# Reading an Antibody Interface: a DUF4258 Domain Protein

One loop tyrosine gives this site its character: in the starting complex, both chains of the antibody reach it. The target is a DUF4258 domain-containing protein from Haploplasma axanthum, and the binder is an antibody Fv with a heavy and a light chain. Every structure and outcome here is computed, not measured, and real binding may differ.

Target sequence: MTLDECIGNIKEYDLIYILRDKNEMVWRKYALLDDDRDEIIRGLSHGDYCYGPELNYDSNKGEVWIFKKYISKYNYEFYIKITMKDDKRKCIVISLH

Starting binder sequence: VH: EVQLQQSGPVLVKPGASVKISCKASGYTFTDYYMHWVRQSNGKSLEWIGRIYPKYSLTSYKHNFKDKASLTVDKSSSTAYMELHSLTSEDSAVYYCARLPYLYWGQGTTLTVSS VL: QAVVTQESALTTSPGETVTLTCRSSTGPLDDDNAVNWVQEKPDHLFTGLIAGTRNRVPGVPARFSGSLIGDKAALTITGAQTEDEAIYFCALLQKSSIVFGGGTKLTVL

Predicted starting complex, target first:
Amino acid sequence: MTLDECIGNIKEYDLIYILRDKNEMVWRKYALLDDDRDEIIRGLSHGDYCYGPELNYDSNKGEVWIFKKYISKYNYEFYIKITMKDDKRKCIVISLH
Amino acid sequence: EVQLQQSGPVLVKPGASVKISCKASGYTFTDYYMHWVRQSNGKSLEWIGRIYPKYSLTSYKHNFKDKASLTVDKSSSTAYMELHSLTSEDSAVYYCARLPYLYWGQGTTLTVSS
Amino acid sequence: QAVVTQESALTTSPGETVTLTCRSSTGPLDDDNAVNWVQEKPDHLFTGLIAGTRNRVPGVPARFSGSLIGDKAALTITGAQTEDEAIYFCALLQKSSIVFGGGTKLTVL
């Protein structure tokens, strides 16, 4: 998967959020509702790209993509880690904090 | 094999501009960000900027945004960095590098001497 | 701006295990940080070793591994070889930029 394809899939696939303490703490702090989280993820662009796909020759399948996005109304840069389930057309948001 | 082949060493006078090339092979040039880095006096490495070749999307470290201009020629799979208004403090070895594996060019030595 | 700190020099012997560390001034390094490791040999030959904190670059010998130890990123060489004498840089991936450590000179005697 190329970065261009990754960005396209982020806009089209179903977004699935992982419930982790780091995520939920930030979601409470900034009062991020479902629509707020979707807006952040759907708004990712090439300029927000940091790293990926993460390559892992000794472990499991799956490509991990890392983005960082500053949003002025929160005065905060969000760390975003995602993986794609292309066969199910799902974008798994592992990290949004 | 991913390879990044850079242009040869350059000797110039203060105030000049130079253009360093980085020819990519072994992968799809337009699919990956190309980064530029320099190493002065065999010391720490300093990030200059990056370009996404498909759309020529650039980002620069603050202190390089008036010093460096990043461009590409997609047809020749070549990235370029132009350096402007050179001073002796710009003397360094300049590298192109590609993520995610951080593949490096062989370096281009720039000497700015009065 | 983040300052990335490495040991300035380390000495080891062939066959020994040595660990190089990488610390960030902005806080603990964890799995939400991406750290690359690169090797510099004479004359200015740079080779990527580890990408994304843990992932060995294809073609890099299995004796090189990346990990997190406490608050730091670490490069471990298990069974050091004489050809491993080099300078090793850690690279902390930011949003668009990269912050490099000062490098560790590894001597293998």

Residues are numbered sequentially along each chain. The tyrosine is target Y51. In the starting model, heavy P100 and light A34 and L93 pack against it, and the backbone of light G52 hydrogen-bonds to it. The surroundings are mixed. Target L3, H46 and Y49 offer surface for packing, D4, D48 and E54 are acidic, and K22, K68 and K81 are basic. Each variant below changes the running best, which is the starting design at first.

## The E54 loop and the Y49 surface

Q: Heavy position 101 sits in CDR-H3, where Y101 packs on target L55. Relative to the running best, would Y to K at position 101 be expected to raise or lower binding to the target?

A: Raise it, most likely. Y101 gives up its packing on L55, and K101 forms a salt bridge with target E54 instead. Nearby, light R54 now packs on Y57, and light N55 shifts from N56 to E54. The likely reason is charge: a positive lysine suits an acidic neighbor. This mutation is carried forward.

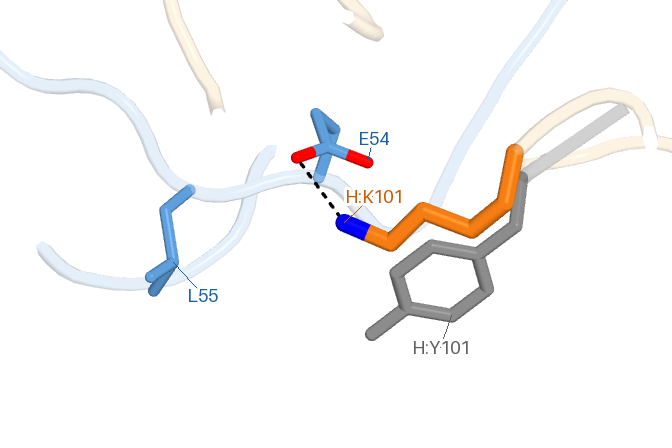
Close-up of heavy Y to K at position 101, with the old side chain in gray, the new one in orange, and target residues E54 and L55 in blue. Each close-up shows one of several predicted models, with close polar atoms joined by dashes; the text goes by what most predictions agree on, which may be fewer bonds.

Q: State how the paired substitution of heavy Y to W at position 33 (CDR-H1) and light G to L at position 52 (CDR-L2) alters the interaction between the binder and the target.

A: The interaction is predicted to be enhanced. Y33 packs on target Y49 and its side chain hydrogen-bonds to the backbone of H46; W33 loses that bond but packs on both residues. G52 offers only a backbone hydrogen bond to Y51, while L52 packs on Y51 and E54. Heavy K101 and light N36 also gain hydrogen bonds to Y51, though light A34 no longer packs there. Larger nonpolar surface probably helps, but the pair doesn't show which mutation matters more. Both are carried forward.

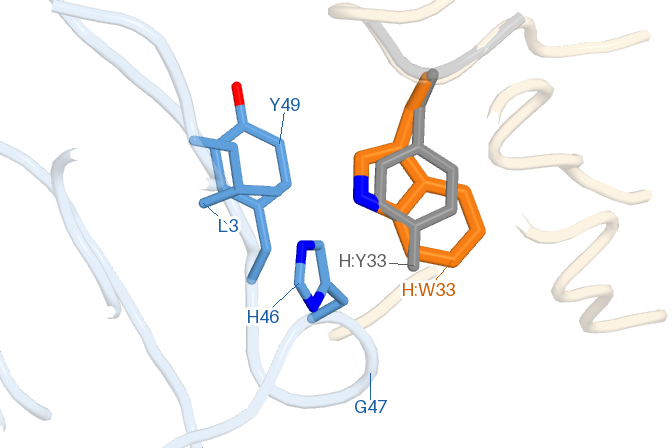
Close-up of heavy Y to W at position 33, with target residues L3, H46, G47 and Y49.

Q: True or false: relative to the running best, heavy W to Y at position 33, light L to G at position 52 and light S to T at position 96 (CDR-L3) together would favor binding to the target.

A: False; they would be expected to disfavor binding, and by a large margin. Y33 recovers its hydrogen bond to the H46 backbone and touches L3 and Y49, and G52 recovers its backbone bond to Y51. T96 only grazes G47, where S96 had no steady contact. Meanwhile heavy L99 stops packing on Y51, and the K101 backbone bond to Y51 disappears. The regained hydrogen bonds apparently don't repay the lost packing, although three mutations are mixed here. The running best stays as it was.

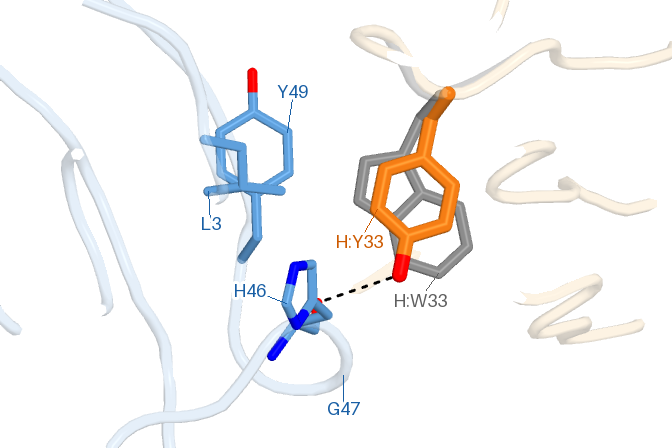
Close-up of heavy W to Y at position 33, with target residues L3, H46, G47 and Y49.

## Around Y51, L3 and H46

Q: Light N36, in CDR-L1, packs on target Y51 and hydrogen-bonds to it. Relative to the running best, would N to H at position 36 be expected to raise or lower binding to the target?

A: Neither; it would likely leave binding about unchanged. H36 makes the same two contacts with Y51, plausibly because both side chains are polar and can hydrogen-bond. Around it, light N55 loses its hydrogen bond to E54, and light D31 comes near target D58, which carries the same charge. The mutation is not carried forward.

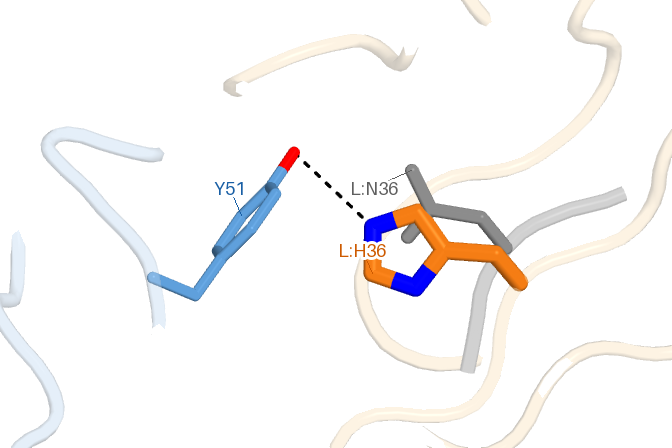
Close-up of light N to H at position 36, with target residue Y51.

Q: Heavy Y52 lies in CDR-H2 and packs on target L3 and H46. State how the Y to R substitution at position 52 alters the interaction between the binder and the target.

A: The interaction is predicted to be greatly diminished. The model cannot place R52 reliably, so there are no new contacts to interpret. An aromatic ring suits the mixed surface of L3 and H46, and a charged, flexible arginine probably suits it less well. The running best keeps Y52.

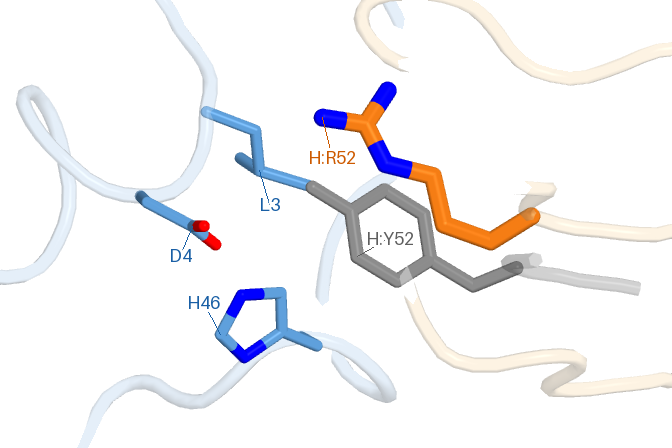
Close-up of heavy Y to R at position 52, with target residues L3, D4 and H46.

Q: True or false: relative to the running best, heavy W to Y at position 33 with light R to T at position 54 (CDR-L2) would favor binding to the target.

A: False; the pair would be expected to disfavor binding. Y33 again trades packing on H46 for a hydrogen bond to its backbone, touching L3 and Y49 as well. R54 had packed on target Y57, but T54 has no steady contact, perhaps because it is shorter. Light D31 also leaves Y57, and light N36 loses its hydrogen bond to Y51. The two mutations can't be separated, and neither is kept.

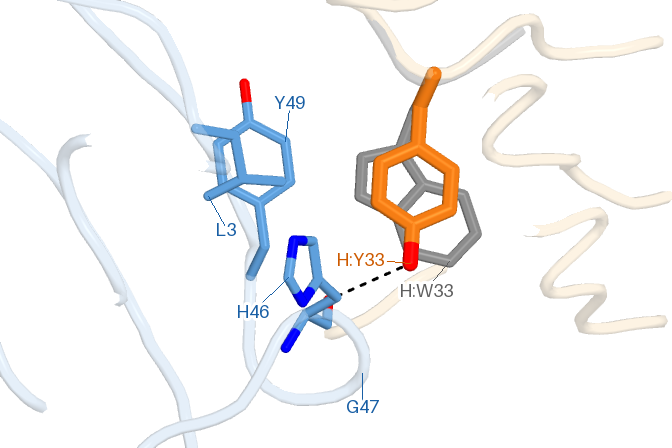
Close-up of heavy W to Y at position 33, with target residues L3, H46, G47 and Y49.

## The loop from Y51 to L55

Q: Heavy K101 now pairs with target E54 and also makes a backbone hydrogen bond to Y51. Relative to the running best, would K to P at position 101 be expected to raise or lower binding to the target?

A: Lower it, most likely. P101 only brushes Y51, so the salt bridge, the packing on E54 and the backbone bond all vanish. Light D31 also loses its packing on Y57, and light N36 its bond to Y51. Proline has no charge to offer E54, which probably accounts for part of the loss. K101 stays in the running best.

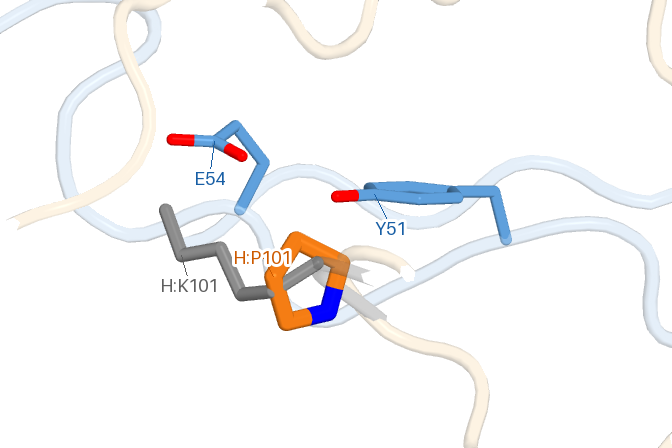
Close-up of heavy K to P at position 101, with target residues Y51 and E54.

Q: State how light A to Y at position 51 (framework) and light N to V at position 55 (CDR-L2), made together, alter the interaction between the binder and the target.

A: The interaction is predicted to be greatly diminished. Light A51 has only marginal contact with target Y51 and E54, and its tyrosine replacement packs on E54. Light N55 had packed on E54, hydrogen-bonded to it, and used its side chain to bond the backbone of L55; V55 merely grazes L55. Heavy K101 also loses its salt bridge with E54 and its bond to Y51. A nonpolar valine can't replace the hydrogen bonds of asparagine, a likely contributor, though the pair is not resolved. The running best is unchanged.

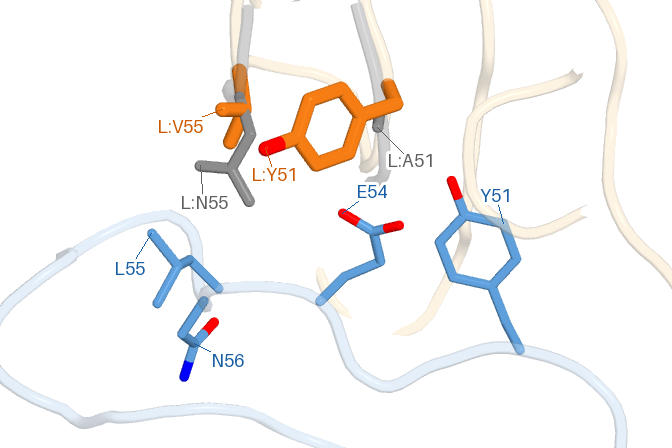
Close-up of light N to V at position 55 and light A to Y at position 51, with target residues Y51, E54, L55 and N56.

Q: True or false: relative to the running best, heavy K to D at position 101 would favor binding to the target.

A: False; it would be expected to disfavor binding strongly. D101 has no steady contact with the target, so everything K101 did at Y51 and E54 is gone. Heavy P100 also stops packing on G52, and light N55 loses its bond to the L55 backbone. The simplest inference is like-charge repulsion, since aspartate and E54 are both negative. K101 remains.

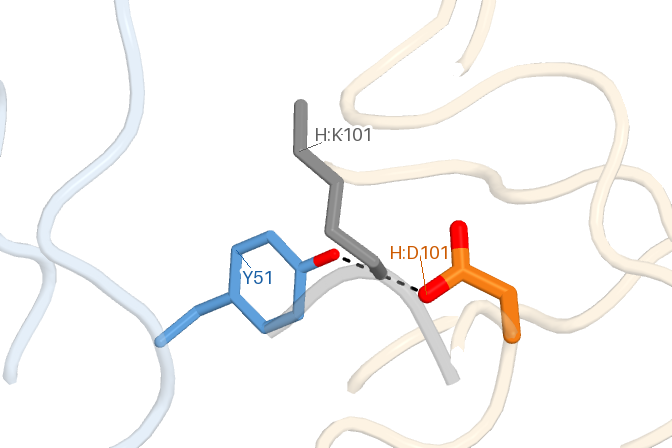
Close-up of heavy K to D at position 101, with the old binder laid onto the new pose and target residue Y51 drawn.

Q: Relative to the running best, would light A to V at position 51, L to I at position 52 and Q to W at position 94 (CDR-L3) together be expected to raise or lower binding to the target?

A: Lower it, most likely. The contacts at the mutated positions don't explain why: V51 packs on target Y51 and E54 where alanine scarcely met them, I52 keeps the contacts of leucine, and W94 has only a faint contact with K68, much as Q94 did. The losses lie nearby, where light N36 drops its hydrogen bond to Y51, light D31 leaves Y57 and light N55 leaves E54. No single mutation can be blamed, and none is carried forward.

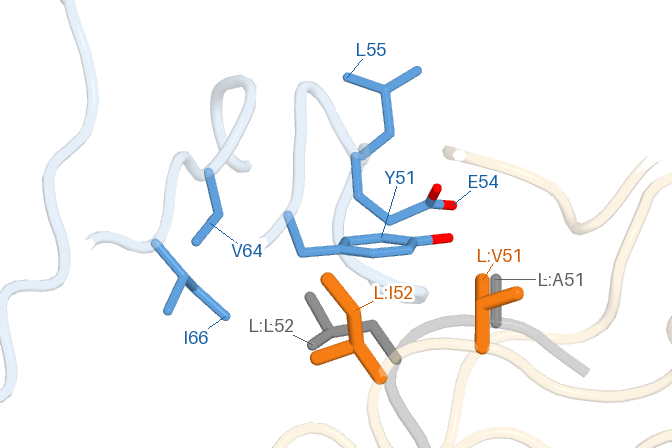
Close-up of light L to I at position 52 and light A to V at position 51, with target residues Y51, E54, L55, V64 and I66.

## The charged flank and the D4 edge

Q: State how heavy L to Y at position 99 (CDR-H3), light D to L at position 32 (CDR-L1) and light K to Y at position 95 (CDR-L3), made together, alter the interaction between the binder and the target.

A: The interaction is predicted to be greatly diminished. L99 packs on target Y51. D32 forms salt bridges with K22 and K81, hydrogen-bonds to H97 and packs on Y79 and H97. K95 pairs with D48 and packs on K68. None of the three replacements is placed with confidence, so their contacts can't be read. Removing two charged side chains that face opposite charges is a plausible cause, but the share of each mutation is unknown. The running best stands.

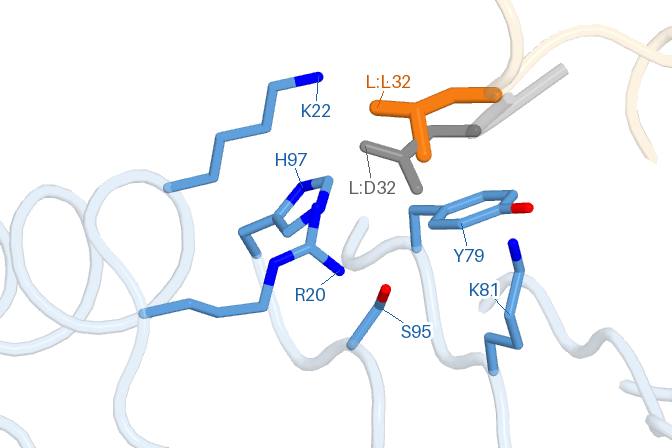
Close-up of light D to L at position 32, with target residues R20, K22, Y79, K81, S95 and H97.

Q: True or false: relative to the running best, heavy D to T at position 31 (CDR-H1), heavy L to Y at position 57 (CDR-H2) and light D to W at position 32 together would favor binding to the target.

A: False; they would be expected to disfavor binding. Heavy T31 still packs on T2, and Y57 still packs on H46, as the residues before them did. The clearest change is at light 32, where W32 packs on K22, Y79 and H97 but gives up the salt bridges and the hydrogen bond of aspartate. Light D31 also loses its contacts with Y57 and K81. Tryptophan has no negative charge for the lysines, which may be the main cost. All three mutations are dropped.

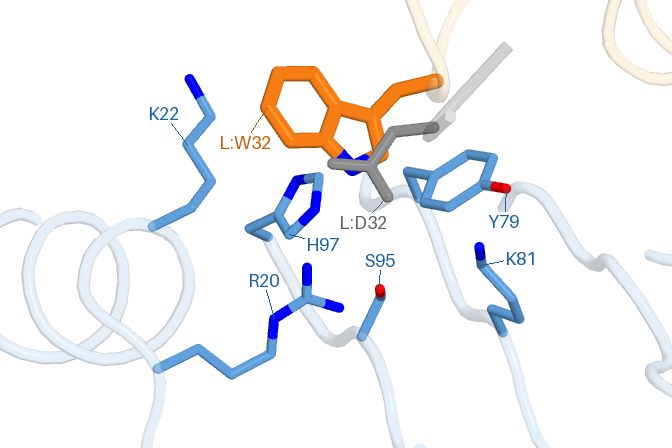
Close-up of light D to W at position 32, with target residues R20, K22, Y79, K81, S95 and H97.

Q: Relative to the running best, would heavy R to M at position 50 (CDR-H2) with light L to F at position 52 be expected to raise or lower binding to the target?

A: Lower it, most likely, and by a large margin. The side chain of R50 hydrogen-bonds to the backbone of target G47 and Y49, while M50 has no steady contact. F52 actually spreads further than leucine, packing on Y51, E54, V64 and I66. Methionine can't supply arginine's hydrogen bonds, and the extra packing of F52 evidently doesn't compensate. The pair is not carried forward.

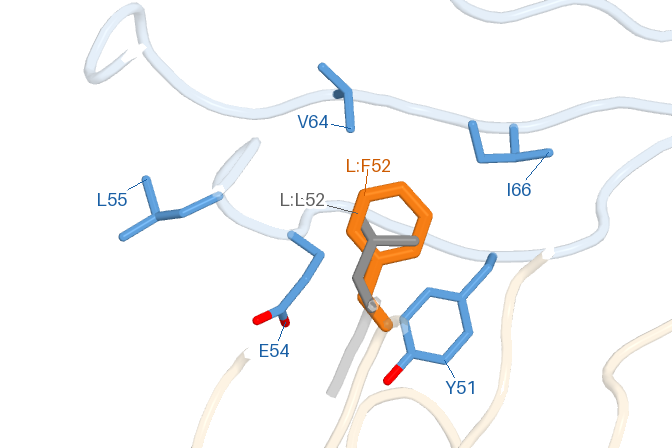
Close-up of light L to F at position 52, with target residues Y51, E54, L55, V64 and I66.

Q: State how heavy Y to P at position 55 (CDR-H2) and light N to R at position 33 (CDR-L1), made together, alter the interaction between the binder and the target.

A: The interaction is predicted to be diminished. Heavy Y55 hydrogen-bonds to target D4 and packs on D4 and H46; P55 does neither. Light position 33 has no steady contact before or after. Heavy Y52 picks up a hydrogen bond to D4, but heavy K54 stops packing there. The loss of tyrosine's ring and hydroxyl is the likelier cause, though the arginine isn't ruled out. The running best keeps both original residues.

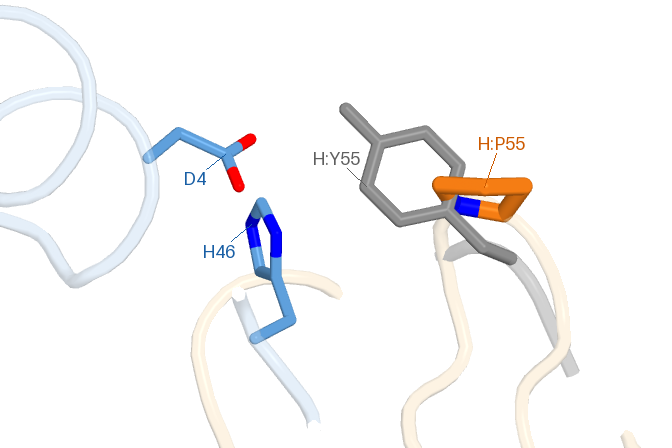
Close-up of heavy Y to P at position 55, with target residues D4 and H46.

## The light-chain side of Y51, Y57 and I66

Q: True or false: relative to the running best, light D to N at position 31, A to V at position 34 and N to H at position 36, all in CDR-L1, would together favor binding to the target.

A: True, according to the prediction. N31 keeps its packing on target Y57 but loses the backbone hydrogen bond to K81. V34 packs on Y51 and I66, where A34 barely met I66. H36 holds Y51 just as N36 did, and alone it made little predicted difference. The gain therefore probably involves N31, V34 or both, perhaps through valine's larger nonpolar surface. All three mutations are carried forward.

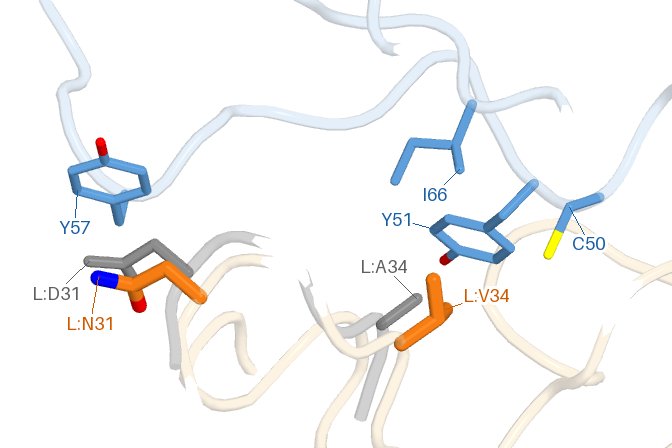
Close-up of light D to N at position 31 and light A to V at position 34, with target residues C50, Y51, Y57 and I66.

Q: Relative to the running best, would heavy W to Y at position 33, light N to D at position 31 and light L to G at position 52 together be expected to raise or lower binding to the target?

A: Lower it, most likely. Y33 regains its bond to the H46 backbone and its contact with L3, and light D31 regains its backbone bond to K81 but leaves Y57. G52 only skims Y51 and E54. Heavy L99 and K101 both lose contacts with Y51, and K101 no longer packs on E54. Less nonpolar surface is again a reasonable explanation, with the three mutations unseparated. The running best is retained.

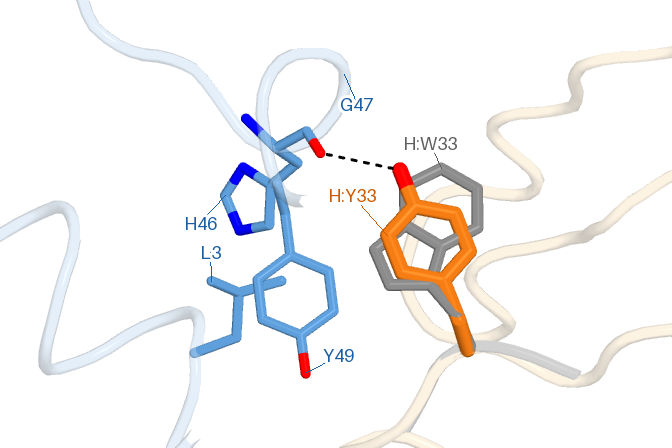
Close-up of heavy W to Y at position 33, with target residues L3, H46, G47 and Y49.

The overall best is therefore the design with heavy W33 and K101 and light N31, V34, H36 and L52. It is predicted to bind far better than the starting design.

Final binder sequence: VH: EVQLQQSGPVLVKPGASVKISCKASGYTFTDYWMHWVRQSNGKSLEWIGRIYPKYSLTSYKHNFKDKASLTVDKSSSTAYMELHSLTSEDSAVYYCARLPKLYWGQGTTLTVSS VL: QAVVTQESALTTSPGETVTLTCRSSTGPLDNDNVVHWVQEKPDHLFTGLIALTRNRVPGVPARFSGSLIGDKAALTITGAQTEDEAIYFCALLQKSSIVFGGGTKLTVL

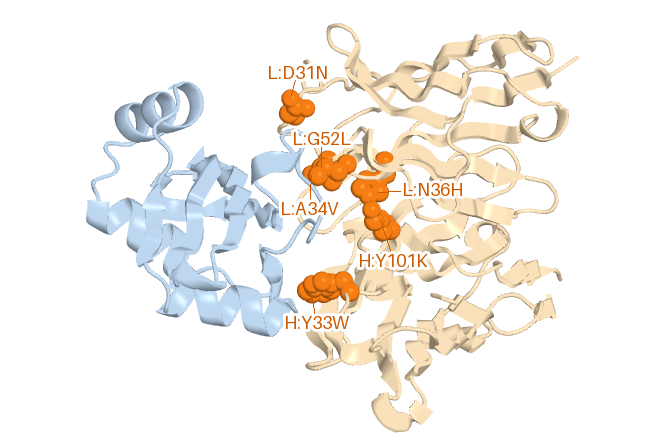
The whole final complex, with the target in pale blue, the binder in pale orange, and the side chains that differ from the start shown as orange spheres.

## What this target wants from a binder

The predictions favor a positive side chain at heavy 101, facing target E54. This is the best-supported lesson, because lysine was compared singly with tyrosine, proline and aspartate; the acid is the one to avoid most. They also favor an aromatic residue at heavy 52, against L3 and H46, rather than arginine.

Other lessons come from combined mutations and deserve more caution. Heavy 33 appears to want tryptophan over tyrosine, and light 52 leucine over glycine; isoleucine and phenylalanine at light 52 appeared only in weaker combinations. Heavy 50 seems to need arginine to bond the backbone of G47 and Y49, and heavy 55 a tyrosine to meet D4 and H46. On the light chain, aspartate at 32 suits the basic flank, where neither leucine nor tryptophan served in its place, and asparagine at 55 suits the E54 and L55 loop better than valine appears to.

Around Y51, light 36 tolerates asparagine or histidine, while valine at 34 and asparagine at 31 belong to a favorable set. Heavy L99 and light K95 also make contacts worth keeping, though they were changed only together. In short, the predictions favor matching charge at the acidic and basic edges, nonpolar or aromatic bulk near Y49 and Y51, and caution about trading either for an isolated hydrogen bond.